Mutating an antibody Fv against a Bacteroidota B5 domain-containing protein

The target was a B5 domain-containing protein from Bacteroidota, and the sequence used may be just one domain of it. The starting antibody sat on a mostly helical surface, where a hydrophobic patch lies among charged and polar side chains.

Target sequence: MVEVFKTNVNRREHAHMFLTQMHRIYADYKANFDLEDCDRILRVECISGTVNPSTVINLLKKSGFEGEVLTDDVIIPKYRPDQCQHLSSPFAI

Starting Fv: VH: EVQLVQSGAEVKKPGSSVKVSCKASGGSFSSKAFSWVRQAPGQGLEWMGVIVIVFDYTNYAQKFQGRVTITADESTSTAYMELSSLRSEDTAVYYCARNPNLLAIGGPFDYWGQGTLVTVSS VL: NFMLTQPHSVSESPGKTVTISCTRSSGKIGYNSVQWYQQRPGSAPTTVIYDDSKRPSGVPDRFSGSIDSSSNSASLTISGLKTEDEADYYCQSYDDRTFNGVFGGGTKLTVL

Co-folded model of the target and the binder:
């Protein structure tokens, strides 16, 4: 089952480092960011079971960011025409 | 007011090692990342590596891989950079710098130490 | 790693405007934040621009940063030049492949 999070991670460099640390710490978590989405979507799947949302939110907080779970209607199309568009990561620290 | 205070200048022989300290005060230590940047005489800035203390994560520029070790001591709020197998080309001012964001490991740096001159001569 | 190319030196008169360029050799400049550092002789660097265009507290608004995607470059612009602005200026960004910080070669600004 994929858990989906709204975040304020807006730079590709930040997203890449966060995923690197998540995979180092939680080897059975598989994740990606959609930084083109206005909500800076993070998708997380646990290969061996279910995702603990508190684990992901706490890791975001340790990293100096914020995240919240999107609800059960969070099966979001990967492409949304009304999204904030970026060809690259947003430029904020 | 955050301060980064580095250890004093050193003169070293080729083939030896140097360990430079960087003591942080006036802010949290363990929730930050610390980078090391050097500057040879008359040259530009060169990124060496970083430690992200919360994650126990280090990353080094390939040029220094195998010769540099960056560590931190949370009990003393001190970061360290050790460079081994010193050569005359390693003569430089060595700076520590603080990353304000744990994910922004290549910069920006919000505070810099005063620099430590390391001279490598026979 | 990619390279960040800066002019070796620039000069301009007090009160005028100077622009220092920083061109990225590979990958899009807009993927990663660009910082600008000022270094006066004998001193540690200080940050004058971060995250492409933001100024730290205490940096005057005559310092500005911008990105030009078409030339794959960043720029530091200093208006109303003062003699105290005479320094070396470095751009800096991040390499997604190596996780390294990368500095430009530096630009010596002379205020004549």
């Amino acid at each position: 089952m994929v858990e989906v999070f709204k975040t304020n991670v807006n730079r590709r460099e930040h997203a890449h480092m966060f995923l690197t640390q998540m995979h180092r710490i939680y080897a059975d978590y598989k994740a990606n960011f959609d930084l083109e989405d206005c909500d800076r979507i993070l998708r997380v799947e646990c290969i061996s079971g279910t995702v603990n949302p508190s684990t992901v939110i706490n890791l975001l907080k340790k990293s100096g960011f914020e995240g919240e779970v999107l609800t059960d209607d969070v099966i979001i199309p990967k492409y949304r025409p009304d999204q904030c568009q970026h060809l690259s990561s947003p430029f904020a620290i | 007011e955050v301060q980064l205070v580095q250890s004093g200048a050193e003169v070293k022989k080729p083939g030896s090692s140097v360990k430079v300290s960087c003591k942080a005060s006036g802010g949290s230590f363990s929730s930050k990342a610390f980078s090391w940047v050097r500057q040879a005489p008359g040259q530009g800035l060169e990124w060496m590596g970083v430690i992200v203390i919360v994650f126990d994560y280090t990353n080094y520029a390939q040029k220094f891989q195998g010769r540099v070790t960056i560590t931190a001591d949370e009990s003393t709020s001190t970061a360290y950079m050790e460079l081994s197998s010193l050569r005359s080309e390693d003569t430089a001012v060595y700076y520590c710098a603080r990353n304000p964001n744990l994910l922004a490991i290549g910069g920006p740096f919000d505070y810099w130490g005063q620099g430590t001159l390391v001279t490598v001569s026979s | 790693n990619f390279m960040l190319t800066q002019p070796h030196s620039v000069s301009e008169s007090p009160g005028k405007t100077v622009t220092i360029s920083c061109t990225r050799s590979s990958g899009k400049i807009g993927y990663n934040s660009v910082q600008w550092y000022q270094q006066r002789p004998g001193s540690a660097p200080t940050t004058v621009i971060y995250d492409d265009s933001k100024r730290p507290s205490g940096v005057p608004d005559r310092f500005s940063g911008s990105i030009d995607s078409s030339s794959n470059s960043a720029s530091l612009t200093i208006s109303g030049l003062k003699t105290e602005d005479e320094a070396d200026y470095y751009c800096q960004s991040y390499d997604d492949r190596t996780f390294n910080g990368v500095f430009g070669g530096g630009t010596k600004l002379t205020v004549l």

Every structure and binding outcome described here was computed, and none was measured. Residues are numbered sequentially along each chain, without an antibody numbering scheme. Antibody residues are labelled heavy or light, and unlabelled ones belong to the target.

At the start, heavy CDR2 lay against Q21, R24, L59 and K62, while heavy CDR3 covered the patch around M17, F18 and F65. The light chain met the polar stretch of R11, R12, E13 and H16. Each round was built on the best design so far and compared with it.

Round 1. Heavy D56->G was combined with light D51->N. The heavy aspartate had a backbone hydrogen bond with R24, and the light one formed a salt bridge with R11. The variant was predicted to bind far more weakly and was dropped. It could not be placed reliably on the target, so there were no new contacts to read. Losing the charge next to R11 or loosening heavy CDR2 with a glycine might explain this, but the two effects could not be separated.

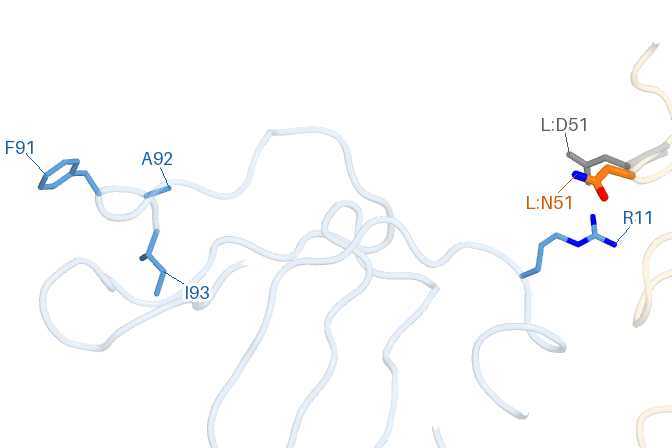
Light D51->N, with the old side chain in gray, the new one in orange, and target residues R11, F91, A92 and I93 in blue. Here and below, any dashes link polar atoms that lie close in one sampled model; the text goes by what most predictions agree on, which may be fewer bonds.

Round 2. The next pair was heavy L103->I and light Y94->L. The leucine had nestled among H14, M17, F18, S63 and F65, and the tyrosine had rested on E13. Predicted affinity was about the same, so the starting design stayed. Heavy I103 kept H14, M17 and F65, and light L94 still touched E13. The pose shifted, with heavy CDR2 leaving L59 and K62 while heavy Y57 picked up H16 and T20. Those gains may have offset the losses.

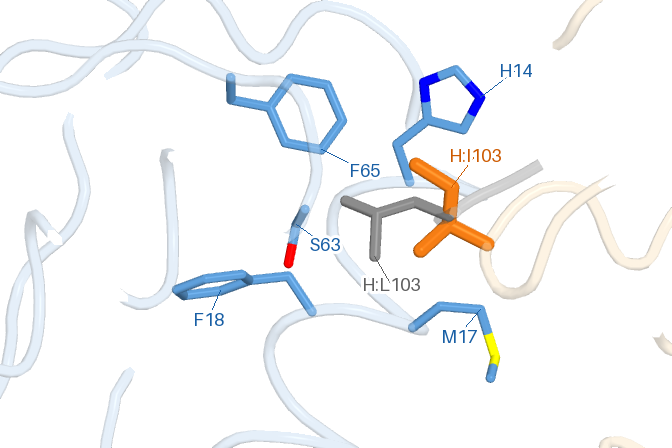
Heavy L103->I among target residues H14, M17, F18, S63 and F65.

Round 3. Light N32->Y replaced an asparagine that hydrogen-bonded to E13. The mutation was computed to be favorable and was carried forward. The tyrosine lay against both R12 and E13, although light D96 lost its salt bridge with R12 and its backbone hydrogen bond with H16. Arginine and glutamate have aliphatic stems that a ring can cover, and that packing probably outweighed the lost polar contacts.

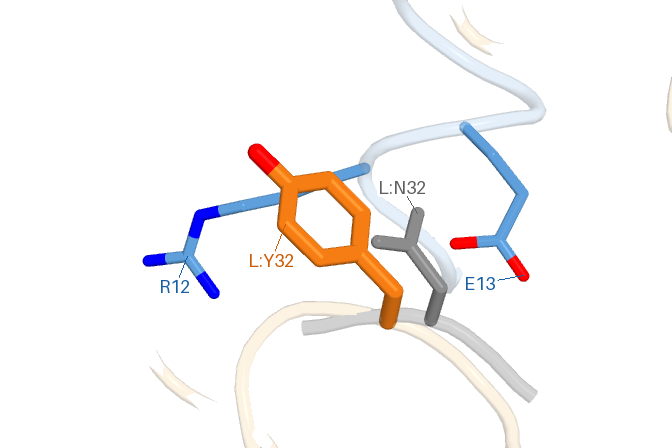
Light N32->Y beside target residues R12 and E13.

Round 4. Light F99->L changed a CDR3 phenylalanine that leaned on E13 and H16. This variant outperformed the best design so far in silico and took its place. The leucine touched M17 instead, and light Y94 gained packing against H16. Methionine is plausibly a better partner for a nonpolar side chain. There were apparent costs too: light D52 lost its salt bridge with R11, and light D51 came near the like-charged E13.

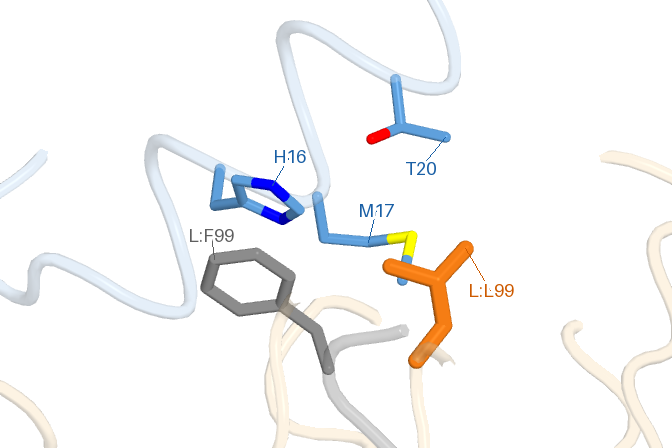
Light F99->L with target residues H16, M17 and T20, the old binder laid onto the new pose.

Round 5. Light S33->G removed a hydroxyl that hydrogen-bonded to E13. Predicted affinity was far lower, and the serine was retained. The modelling gave no trustworthy arrangement of the complex. A small hydrogen-bond donor suits a carboxylate well, so the serine likely anchored light CDR1, though the extra flexibility of glycine could also have mattered.

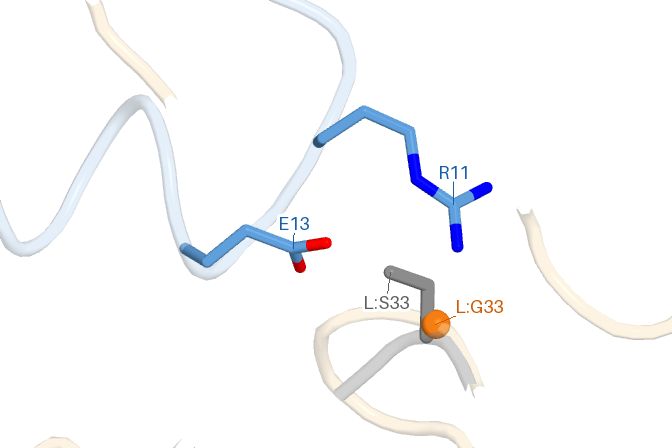
Light S33->G near target residues R11 and E13, the variant laid onto the earlier design's pose.

Round 6. Light Y32->F took the hydroxyl off the ring covering R12 and E13. The change was predicted to be harmful and was not kept. Phenylalanine touched the same residues, and the only loss was a distant one, between heavy F55 and I25. The local contacts did not explain the result, although a polar ring tip may simply suit these charged surroundings better.

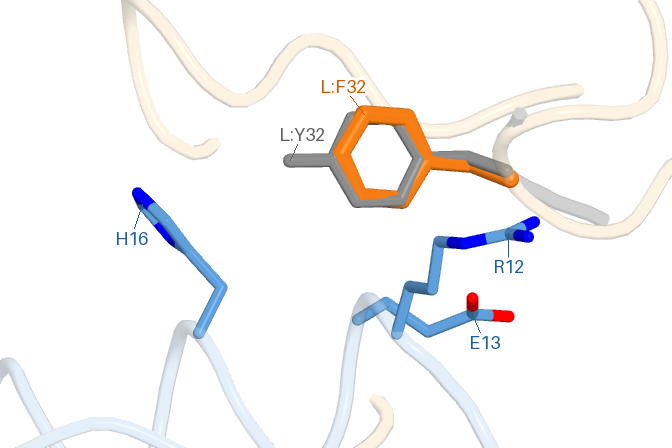
Light Y32->F with target residues R12, E13 and H16.

Round 7. Heavy Y57->L replaced a tyrosine lying across Q21 and R24. The variant underperformed badly in silico and was set aside. Its position on the target was too uncertain to interpret. A flat ring with a polar end can lie along glutamine and arginine side chains, which a shorter, branched leucine presumably did less well.

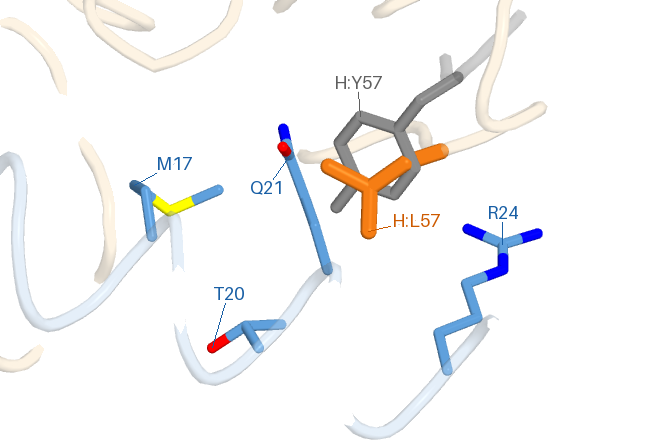
Heavy Y57->L facing target residues M17, T20, Q21 and R24.

Round 8. Heavy F55->Y came together with light Y31->G. The phenylalanine had contacted Q21, I25, L59, K62 and S63, with a backbone hydrogen bond to R24. The light tyrosine had met R12 through both packing and a backbone hydrogen bond. The pair was computed to be strongly unfavorable and was discarded. No dependable pose emerged. A hydroxyl pushed toward I25 and L59 could have been costly, as could uncovering R12, and neither mutation was tested alone.

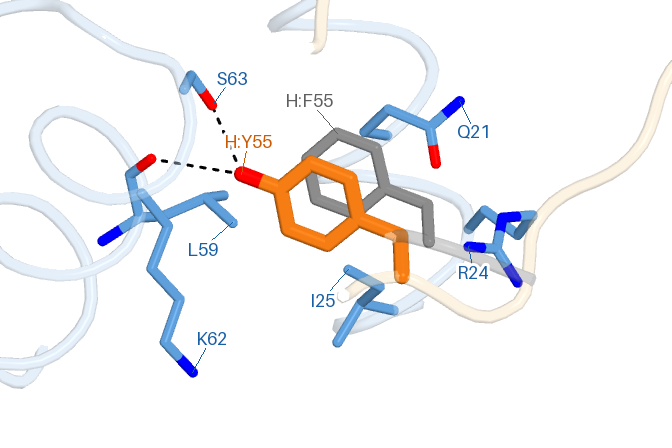
Heavy F55->Y with target residues Q21, R24, I25, L59, K62 and S63.

Round 9. Heavy L103->A shortened the leucine that reached H14, M17, F18, S63 and F65. This design was predicted to bind more weakly, so the leucine stayed. Alanine touched only H14 and F65, and heavy N101 lost contact with H14. A methyl group was probably too small to span the patch as far as M17 and F18.

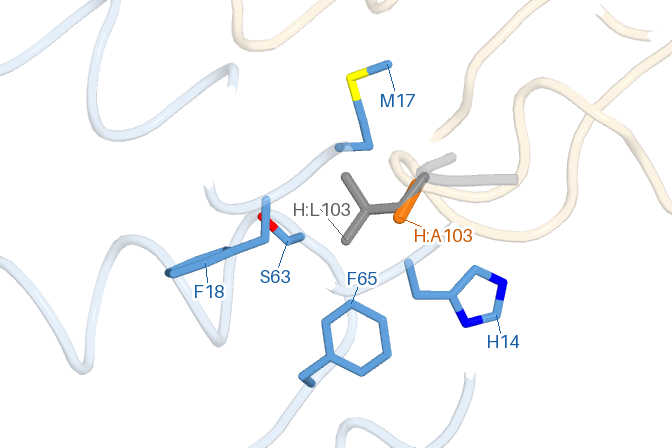
Heavy L103->A with target residues H14, M17, F18, S63 and F65.

Round 10. Heavy L103->N swapped the same leucine on the hydrophobic patch for a polar residue of similar size. Predicted affinity was lower, and the mutation was dropped. Like alanine, asparagine kept only H14 and F65, and light Y94 also lost a hydrogen bond to H16. The isoleucine tolerated in round 2 had held on to M17. That variant carried a second mutation, but the comparison suggests that nonpolar contact with M17 mattered here.

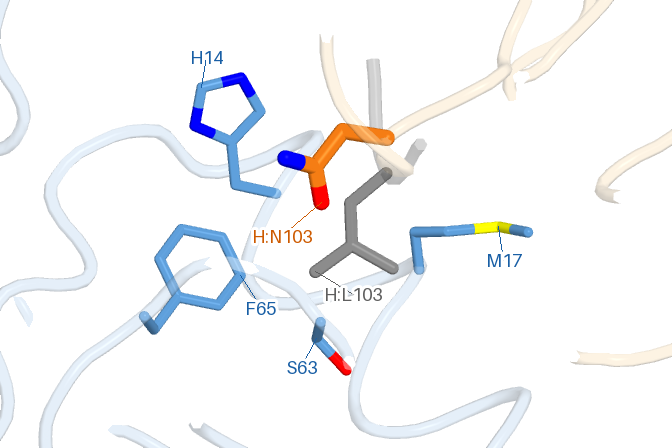
Heavy L103->N with target residues H14, M17, S63 and F65, the old binder laid onto the new pose.

Round 11. Heavy F55->W and heavy D56->I altered neighbors in CDR2. The phenylalanine had sat among Q21, I25, L59, K62 and S63, while the aspartate only grazed R24. Together they were predicted to be very harmful, and neither was kept. Tryptophan preserved the contacts with Q21, R24, I25 and L59 but lost K62 and S63, and isoleucine still hardly reached R24. The larger ring may have fitted poorly, or a negative charge near R24 may have been useful even without close contact.

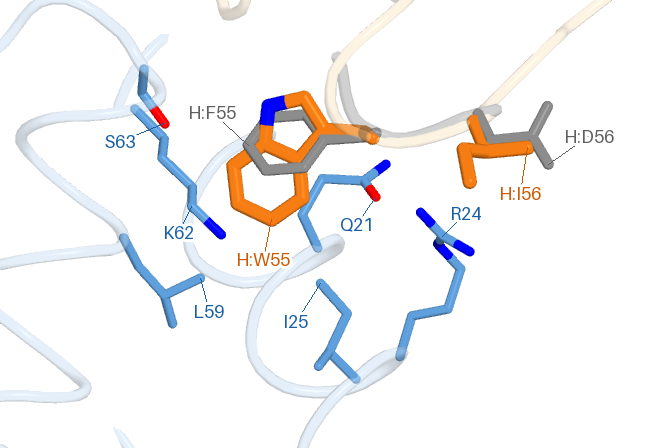
Heavy F55->W and heavy D56->I with target residues Q21, R24, I25, L59, K62 and S63.

Round 12. Heavy N101->I and heavy L102->P altered neighbors in CDR3. The asparagine had touched H14 and F65, and the leucine S63. The variant was predicted to bind far more tightly and became the best design so far. Heavy I101 lay against F65 and F91, while heavy P102 stayed on S63. Heavy P100 and heavy P108 gained contact with I93 at the target's C-terminus, and heavy A104 picked up H14 as heavy L103 left H14 and F65. Isoleucine likely suited the aromatic surface, and proline may have stiffened the loop in a useful shape, but the credit belongs to the pair.

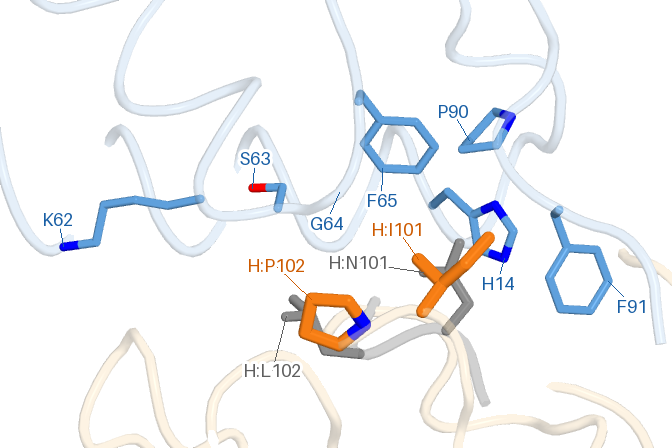
Heavy N101->I and heavy L102->P with target residues including H14, S63, F65 and F91.

Round 13. Heavy P108->F replaced a proline resting on F91 and I93. It underperformed in silico and was not adopted. Phenylalanine reached the same residues, but I93 lost its packing with heavy P100 and light T47, along with the hydrogen bond from light Y50 to its backbone. The bulkier ring probably nudged the target's tail out of its seat between the chains.

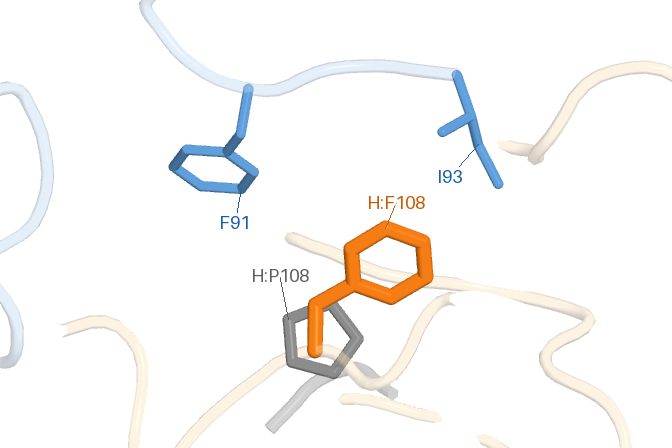
Heavy P108->F beside target residues F91 and I93.

Round 14. Light Y94->R changed a tyrosine that contacted E13, H16 and M17 and hydrogen-bonded to H16. The mutation was computed to be unfavorable, so the tyrosine remained. Arginine formed a salt bridge with E13 but gave up H16 and M17. Since leucine had been tolerated in the round 2 pair, the trouble may have been placing a charge where neutral packing worked better.

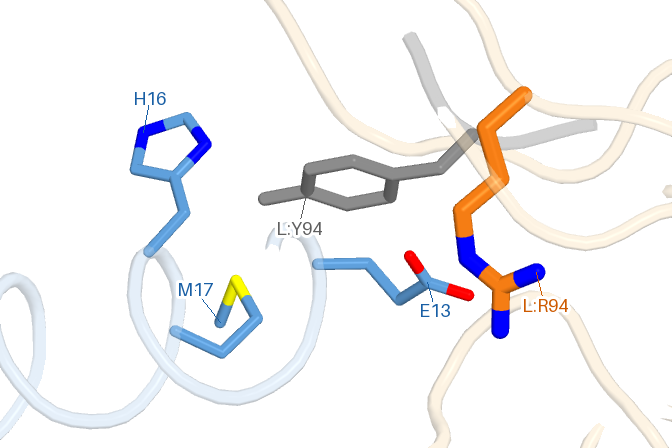
Light Y94->R with target residues E13, H16 and M17.

Round 15. Heavy I101->T put a smaller, more polar residue in place of the isoleucine on F65 and F91. It was predicted to be harmless but brought no clear gain, and the isoleucine was kept. Threonine touched H14 and F91 and hydrogen-bonded to the S63 backbone, while heavy L103 regained H14 and F65. Isoleucine itself was apparently not essential, perhaps because either beta-branched residue could reach F91.

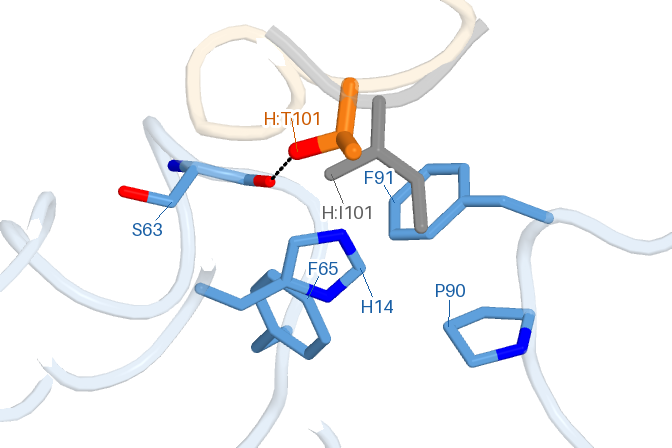
Heavy I101->T with target residues H14, S63, F65, P90 and F91.

The best design overall came from round 12 and carried light N32->Y, light F99->L, heavy N101->I and heavy L102->P. Its predicted affinity was far higher than that of the start, and its interface was modelled with confidence.

Final Fv: VH: EVQLVQSGAEVKKPGSSVKVSCKASGGSFSSKAFSWVRQAPGQGLEWMGVIVIVFDYTNYAQKFQGRVTITADESTSTAYMELSSLRSEDTAVYYCARNPIPLAIGGPFDYWGQGTLVTVSS VL: NFMLTQPHSVSESPGKTVTISCTRSSGKIGYYSVQWYQQRPGSAPTTVIYDDSKRPSGVPDRFSGSIDSSSNSASLTISGLKTEDEADYYCQSYDDRTLNGVFGGGTKLTVL

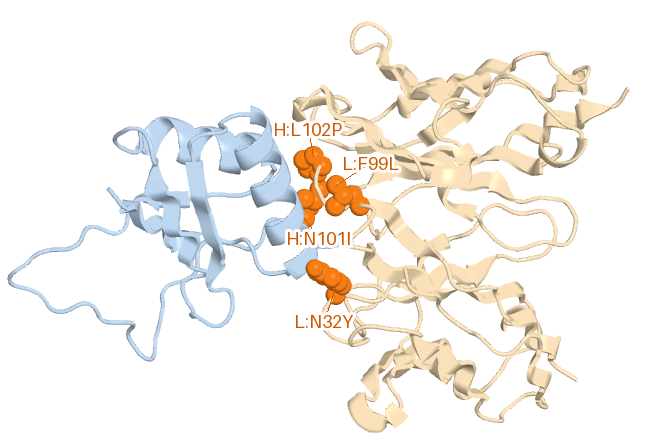
The whole final complex, with the target in pale blue, the antibody in pale orange, and the side chains that differ from the start as orange spheres.

For this target, the predictions favored a largely nonpolar heavy CDR3 running from M17 and F18 across F65 to F91 and I93. That meant a leucine-sized hydrophobic residue at heavy 103, isoleucine or threonine at heavy 101 alongside proline at heavy 102, and a compact proline at heavy 108, where light T47 and light Y50 helped hold the target's tail. In heavy CDR2, they favored tyrosine at heavy 57 over Q21 and R24, and phenylalanine at heavy 55 against I25 and L59, though the latter was only ever changed in pairs.

On the polar side, they favored tyrosine at light 32 over R12 and E13, serine at light 33 as a hydrogen-bond partner for E13, an uncharged packing residue at light 94, and leucine at light 99 against M17. They argued against a small or polar residue at heavy 103, extra bulk at heavy 108, and trading packing for a salt bridge at light 94. Every variant that introduced a glycine at a contact position also fared much worse in silico, although only light S33->G tested that on its own.